Biochemist: The target is an RloB-like protein from Lentzea, possibly just one domain of it: MRPVVKVGSPAQLVRYAARVRENDRGGFDEYWCVVDVDEFDIHEAIAEAEAMGISLAVSNPCFEVWLILHFADCAAGISSPKAAAEKLRRHLPGYAKGTLDFALLAERVDKAVERAKALSPGNPSTDMWKLVEVVRKH

The starting binder is a nanobody, numbered sequentially rather than by an antibody scheme: QVQLVESGGGLVQPGGSLRLSCAASGFTFSEYGINWYRQVPGQGLEWVTSIAKSGYIVYADSVKGRFTVSRDNPKSTVSLQMNSLKPEDTGVYYCMAHTLGLRPERHWGQGTQVTVSS

The predicted pose of the binder on its target:
Amino acid sequence: MRPVVKVGSPAQLVRYAARVRENDRGGFDEYWCVVDVDEFDIHEAIAEAEAMGISLAVSNPCFEVWLILHFADCAAGISSPKAAAEKLRRHLPGYAKGTLDFALLAERVDKAVERAKALSPGNPSTDMWKLVEVVRKH
Amino acid sequence: QVQLVESGGGLVQPGGSLRLSCAASGFTFSEYGINWYRQVPGQGLEWVTSIAKSGYIVYADSVKGRFTVSRDNPKSTVSLQMNSLKPEDTGVYYCMAHTLGLRPERHWGQGTQVTVSS
Repeated sequence: MRPVVKVGSPAQLVRYAARVRENDRGGFDEYWCVVDVDEFDIHEAIAEAEAMGISLAVSNPCFEVWLILHFADCAAGISSPKAAAEKLRRHLPGYAKGTLDFALLAERVDKAVERAKALSPGNPSTDMWKLVEVVRKH
Repeated sequence: QVQLVESGGGLVQPGGSLRLSCAASGFTFSEYGINWYRQVPGQGLEWVTSIAKSGYIVYADSVKGRFTVSRDNPKSTVSLQMNSLKPEDTGVYYCMAHTLGLRPERHWGQGTQVTVSS
């Protein structure tokens, strides 16, 4: 697995991933974009990704939903990324974007996957469990 | 056995038209998204267009308005109508079929040469 950090809208990230695949002639089995719903119309990005053969891991409203699920159930709607971060800080008081020690998550990943699968589509939800299952099969 | 075969390439003058076809066999065509790529001389592989199994279509900016992709699931074929061709459209055109999910697949054709030259 080769992670790349790119800033942009979900649709921009999908097109970027397709360009990377073009340049490496499909050297990886799968190409994934990790995206948030938050301020974007995610429906176009989903349709483009499907057409272009790019996989999406979508978190609604944001990636912090996935992090919260490592510690607790998260079924009540989340109004904003700020609200998600506040909920996460109940479990990780020092949490700030970019400062997370992922070793804290490793022992909890099985429960996070289980909780994510149990969520209905919408807010909150996350597809991160799908990407995690792909990575663990390798 | 999985097969994708492109056809319809050739030599054409600038401003001309060509219609490429991609014939598929050995898999359930309607479950796959189909892509067109081209290999431009001296450059890497460039994405041209994709058509999802749902029928949703995306074009590269360089071909939008000039190229039209379509699929015929009963006949297991995809067509690429190329109008207003330019010398920069010259290359080997490949179709590629893909699936998504936990067991993704990608299958490539052999390619067909398109040459746009005076």

Structural biologist: All the structures and binding effects here are computed, and none is measured.

Biochemist: What does Leu102Ile do in the binder's CDR3?

Structural biologist: Computed binding is about the same, so the starting design remains the reference, the best so far. Leucine only grazes the target's Lys130, Val134 and Lys137, all on one helix, and isoleucine grazes just Lys137. In this setting, neither greasy side chain has much hold.

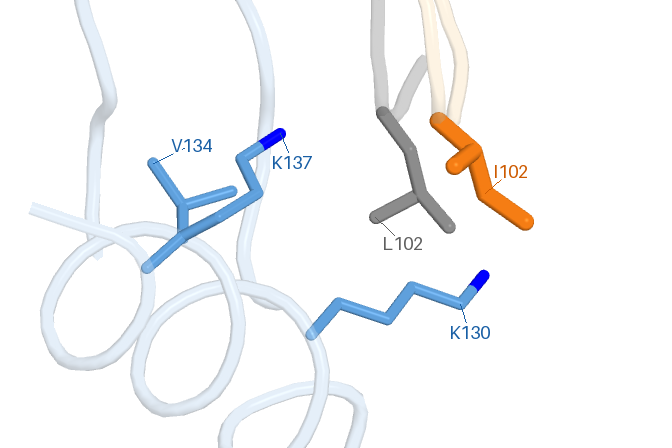
Leu102Ile near the target's Lys130, Val134 and Lys137, with the old side chain gray, the new one orange and target residues blue. Each close-up shows one of several predicted models, with close polar atoms joined by dashes; the text goes by what most predictions agree on, which may be fewer bonds.

Biochemist: And Arg106Ile, further along CDR3?

Structural biologist: That variant is predicted to bind worse. Arginine lies against the target's Asp29 and hydrogen-bonds to the backbone of Phe28 and Asp29, whereas isoleucine keeps no lasting contact. It is shorter and has no side-chain donor, which probably costs the link to this loop.

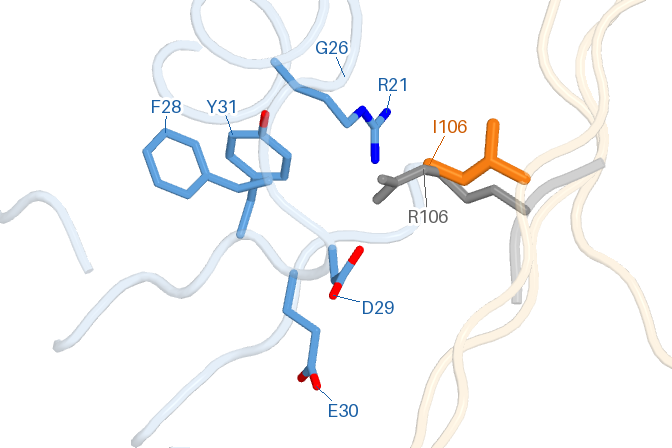
Arg106Ile with the target's Phe28, Asp29 and Glu30.

Biochemist: How about Lys53Ile in CDR2 together with Leu100Met in CDR3?

Structural biologist: Predicted affinity is lower. In the reference, the binder's Lys53 brushes the target's Glu50, while Leu100 rests on the target's Glu50, Gly53 and Ile54. The variant cannot be placed reliably on the target. Losing a positive charge near a glutamate could matter, as could trading a branched side chain for a flexible one, but I can't separate them.

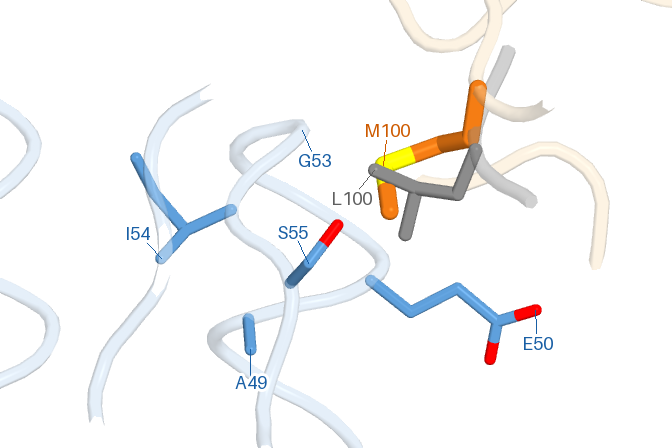
Leu100Met with the target's Glu50, Gly53 and Ile54.

Biochemist: What happens with His98Phe and Leu100Arg, both in CDR3?

Structural biologist: Computed binding goes down sharply. The binder's His98 sits against the target's Gly53 and hydrogen-bonds to the backbone of Glu50 and Gly53, where a helix gives way to a loop. Phenylalanine cannot make those bonds, and arginine puts a charge where leucine was nestled. With no dependable structure for the complex, either remains a suspect.

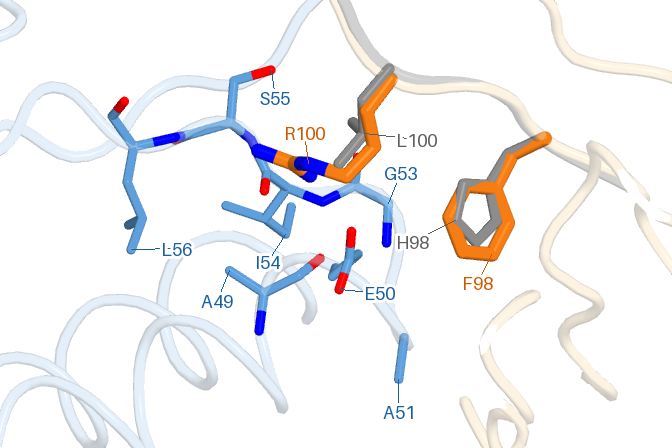
His98Phe and Leu100Arg laid onto the reference pose, with the target's Glu50, Gly53 and Ile54.

Biochemist: And Leu100Arg alone?

Structural biologist: It is far inferior by the score, so this change needs no help from His98Phe to do harm. Again, no convincing binding arrangement emerges. Although the target's Glu50 is acidic, I infer that the patch it forms with Gly53 and Ile54 suits a compact hydrophobic group more than a long, charged one.

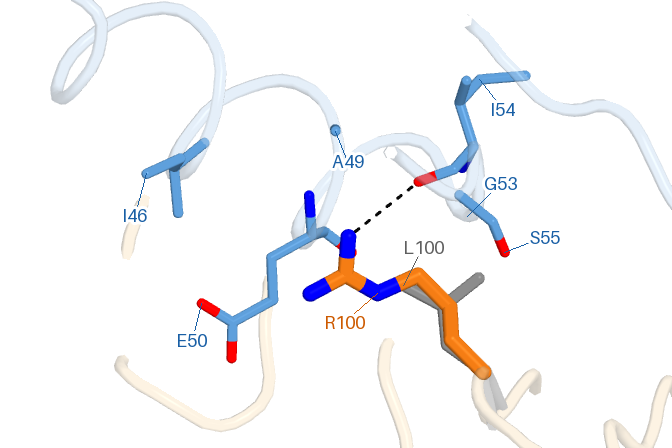
Leu100Arg with the target's Glu50, Gly53 and Ile54.

Biochemist: What about Ala52Gly in CDR2, combined with Leu102Ile?

Structural biologist: The pair is predicted to bind better and becomes the reference. The binder's Ala52 leans on the target's Ala51, while glycine only skims Glu50 and Ala51. Ile102 now settles against the target's Lys130 and makes a backbone hydrogen bond to Lys137. The binder's Lys53 and Tyr56 gain hydrogen bonds to the target's Glu50 and Glu44, respectively, though framework Tyr37 and Trp47 lose theirs to its Arg21 and Glu22.

Since Leu102Ile is neutral alone, Ala52Gly appears to matter, by itself or in combination. Removing a methyl group may let the binder reseat on the helix.

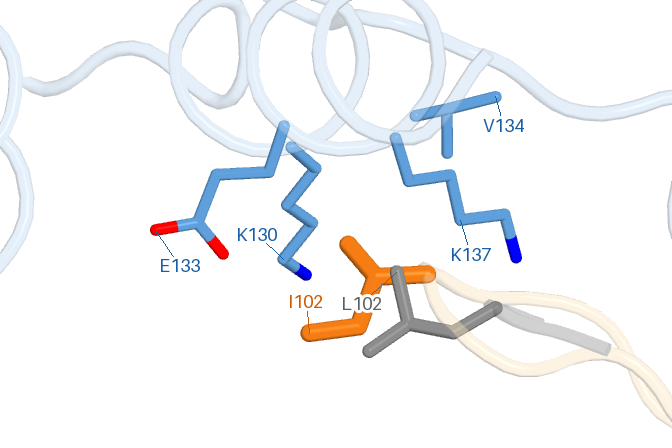
Leu102Ile with the target's Lys130, Val134 and Lys137.

Biochemist: From there, what do His98Phe and Pro104Asn do in CDR3?

Structural biologist: Predicted affinity is much lower, and the docking becomes uncertain. Phenylalanine cannot replace the hydrogen bond from the binder's His98 to the backbone of the target's Glu50. Asparagine replaces a proline that rests on the target's Glu30 and may stiffen CDR3. Either loss could be responsible.

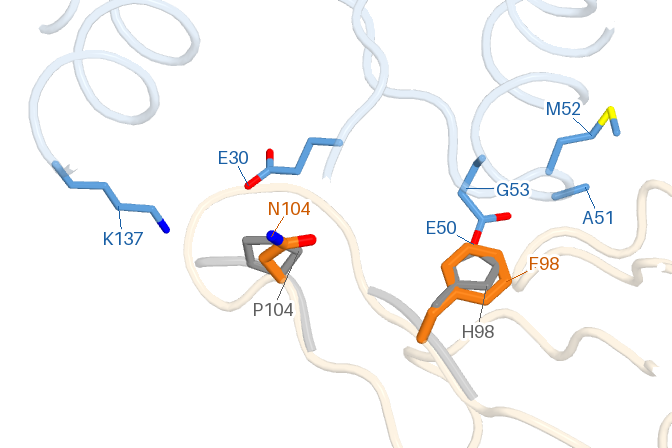
His98Phe and Pro104Asn laid onto the reference pose, with the target's Glu30, Glu50 and Gly53.

Biochemist: How does Gly52Leu in CDR2 fare with Arg106Lys in CDR3?

Structural biologist: This variant is predicted to bind far worse, and its position on the target is unresolved. The binder's Gly52 lies near the target's Glu50 and Ala51, where leucine may not fit. Lysine keeps the charge of Arg106 but might miss its hydrogen bond to the backbone of the target's Asp29. Neither explanation is isolated here.

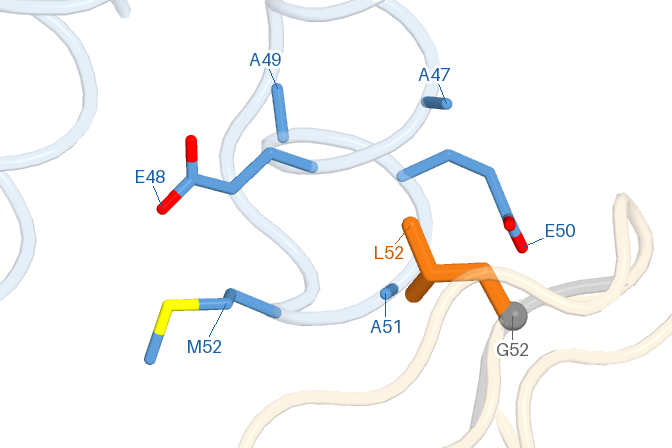
Gly52Leu laid onto the reference pose, with the target's Glu50 and Ala51.

Biochemist: What about Tyr56Arg in CDR2?

Structural biologist: Computed binding is essentially unchanged, so the reference keeps tyrosine. Its ring lies along the target's Glu44, Ala47, Glu48 and Ala51, with a hydrogen bond to Glu44. Arginine still covers the last three and forms salt bridges with both glutamates. Exposed salt bridges compete with water, which may be why they bring no net gain.

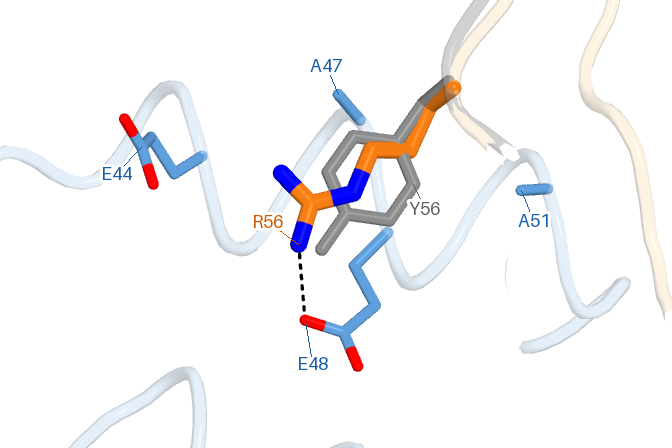
Tyr56Arg with the target's Glu44, Ala47, Glu48 and Ala51.

Biochemist: And Gly33Tyr in CDR1 with Tyr56His?

Structural biologist: Computed binding goes down a long way, with no trustworthy model of the complex. The binder's Gly33 just reaches the target's Glu50, so a large ring might crowd the helix. Histidine, being shorter than tyrosine, might also fall short of the target's Glu44. The blame could lie with either or both.

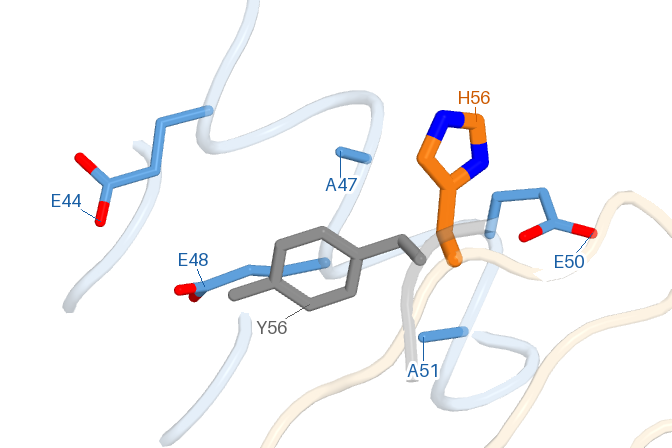
Tyr56His with the target's Glu44, Ala47 and Glu48.

Biochemist: What does Val58Leu do in CDR2?

Structural biologist: It is inferior by the score. Valine touches the target's Met52, and leucine reaches Glu48 as well. The binder's Tyr37, Trp47 and His98 regain hydrogen bonds to the target's Arg21, Glu22 and Gly53, respectively. However, its Tyr56 loses the target's Glu44, and its Ile102 comes off Lys130. The extra bulk seems to shift the binder, undoing some earlier gains.

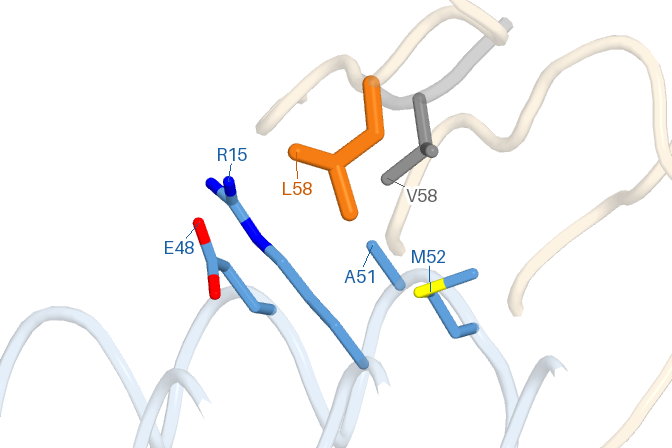
Val58Leu with the target's Glu48 and Met52.

Biochemist: How about Ser50Lys in CDR2 with His98Thr in CDR3?

Structural biologist: Predicted affinity is far lower, and the variant finds no well-defined placement. The binder's Ser50 and His98 hydrogen-bond to the target's backbone at Ala51 and Glu50, respectively. Lysine may be too long for the first bond and threonine too short for the second, though their effects can't be told apart.

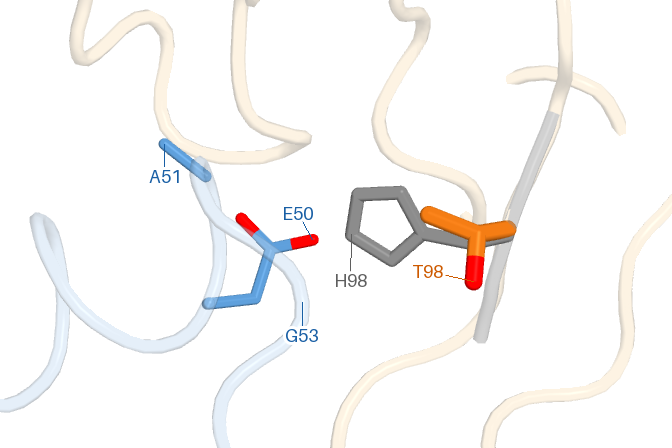
His98Thr laid onto the reference pose, with the target's Glu50, Ala51 and Gly53.

Biochemist: And Arg103Tyr in CDR3?

Structural biologist: Computed binding goes up, and this variant is the new reference. Both side chains make only glancing contact with the target's Lys137, so the contacts don't explain the gain. Removing a positive charge near that lysine might help, but that is conjecture.

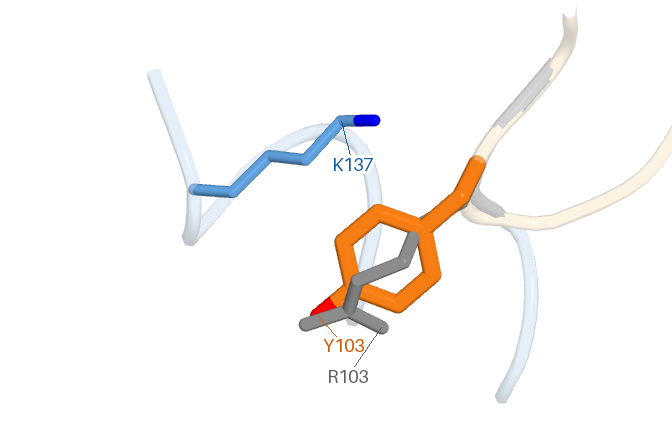
Arg103Tyr with the target's Lys137.

Biochemist: What comes of Gly33Lys in CDR1 with Tyr56Phe in CDR2?

Structural biologist: The pair is predicted to bind much worse, and the model cannot settle on a binding mode. Phenylalanine lacks the hydroxyl that bonds to the target's Glu44, while lysine adds bulk near the target's Glu50. Both variants that enlarge the binder's Gly33 also change Tyr56, so crowding remains only a possibility.

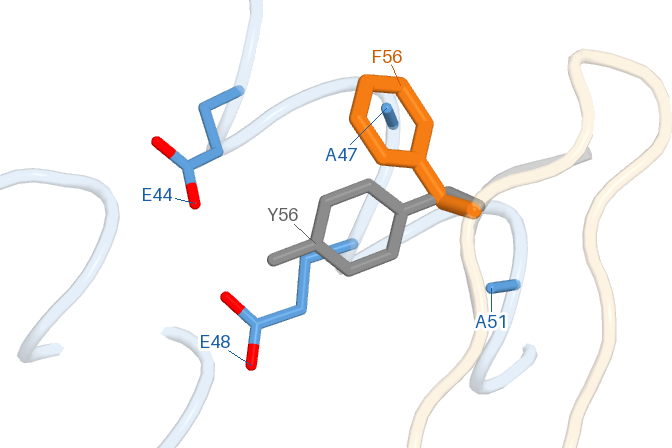
Tyr56Phe laid onto the reference pose, with the target's Glu44, Ala47 and Glu48.

Biochemist: What about Asn35Lys in CDR1 with Leu100Ile in CDR3?

Structural biologist: This variant is superior by the score and takes over as the reference. Asparagine hardly reaches the target's Ala51. Lysine forms a salt bridge with the target's Glu22, lies against Met52 and hydrogen-bonds to its backbone, despite the like charge of Arg21 nearby. Isoleucine keeps leucine's contacts with the target's Glu50, Gly53 and Ile54 and adds Ser55.

The binder's Tyr37 and Trp47 also close in on the target's Glu22, while its Lys53 and His98 lose hydrogen bonds to Glu50, and His98 leaves Gly53. Both changes look useful, but neither can take sole credit.

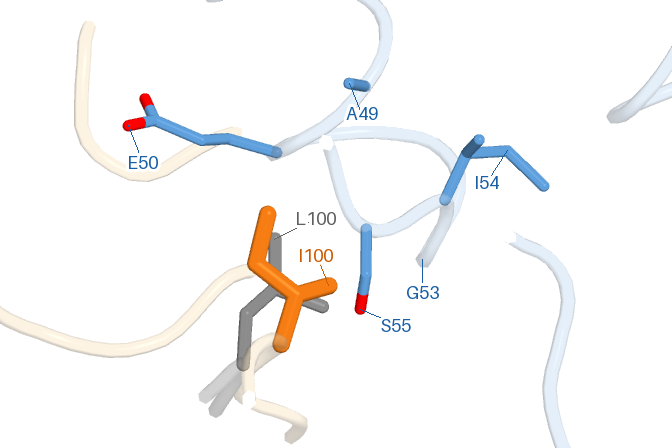
Leu100Ile with the target's Glu50, Gly53, Ile54 and Ser55.

Biochemist: And Lys53Arg in CDR2?

Structural biologist: Predicted affinity is about level, so lysine stays. Both side chains lie against the target's Glu50, and arginine adds a salt bridge to it. As at the binder's position 56, an extra charge pair brings no clear benefit, perhaps because water serves the glutamate just as well.

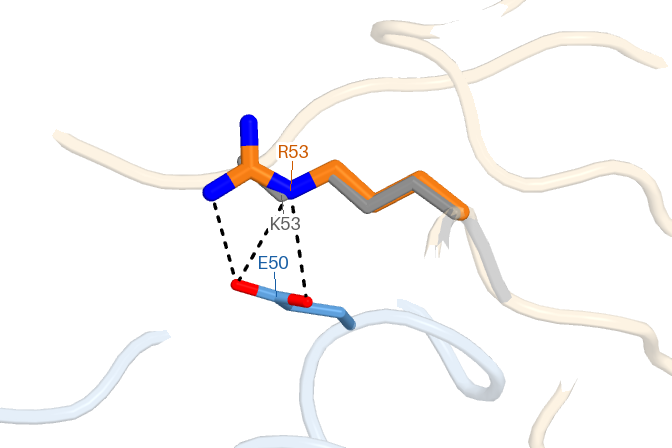
Lys53Arg with the target's Glu50.

Biochemist: What does Tyr56Pro do in CDR2?

Structural biologist: Computed binding goes down steeply. Tyrosine covers the target's Glu44, Ala47 and Glu48 and hydrogen-bonds to both glutamates, whereas proline touches only Ala47 and Glu50. The binder's Lys53 and Ser54 gain hydrogen bonds to the target's Glu50, but its Ile100 loses Glu50 and Ser55, and its Gly101 loses a backbone bond to Ser55. Proline probably both removes an anchor and reshapes CDR2, with effects reaching CDR3.

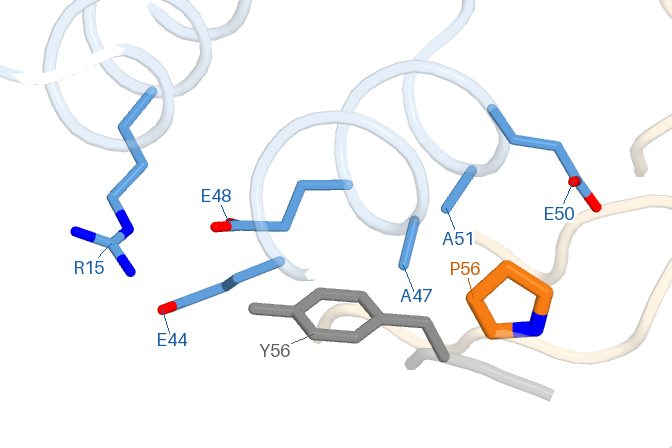
Tyr56Pro with the target's Glu44, Ala47, Glu48 and Glu50.

Biochemist: Which design is best overall?

Structural biologist: The one carrying Asn35Lys, Ala52Gly, Leu100Ile, Leu102Ile and Arg103Tyr. It is predicted to bind far better than the start, with a confidently modelled interface.

Its sequence is: QVQLVESGGGLVQPGGSLRLSCAASGFTFSEYGIKWYRQVPGQGLEWVTSIGKSGYIVYADSVKGRFTVSRDNPKSTVSLQMNSLKPEDTGVYYCMAHTIGIYPERHWGQGTQVTVSS

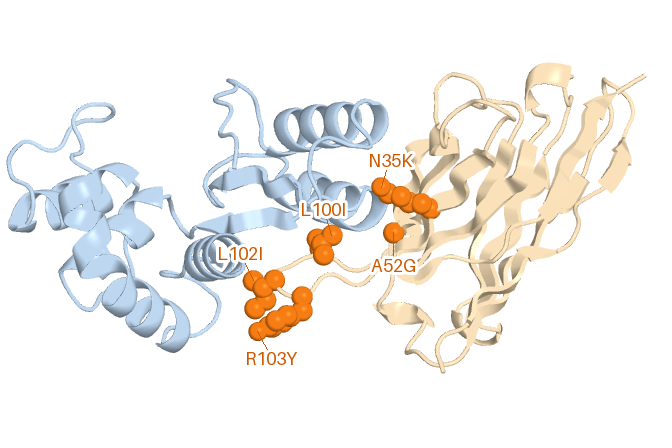
The whole final complex, with the target pale blue, the binder pale orange and side chains that differ from the start as orange spheres.

Biochemist: So what does this target want from a binder?

Structural biologist: The predictions favor a close fit along the target's helix from Glu44 to Met52 and the residues just beyond. At binder position 56, they favor a long side chain with a hydrogen-bonding tip, tyrosine or arginine, to cover Ala47 and reach the glutamates. Nearby, the best design keeps binder residues small, with Gly33, Gly52 and Val58, while Ser50 and His98 bond to the backbone of the target's Ala51. Lysine or arginine at binder position 53 suits the target's Glu50.

At binder position 100, the preference is for a branched hydrophobic residue against the target's Gly53 and Ile54. Around that core, the binder's Lys35, Tyr37 and Trp47 engage the target's Glu22, its Ile102 meets Trp129, Lys130 and Val134, and its Arg106 holds the backbone of Asp29. Tyrosine is favored over arginine at binder position 103, for unclear reasons.

The single changes predicted to hurt are Leu100Arg, Arg106Ile, Val58Leu and Tyr56Pro. Enlarging binder residues 33, 50 or 52, or replacing His98, also looks risky, though that evidence comes only from paired changes. Despite the target's acidic surface, the predictions do not reward extra salt bridges alone.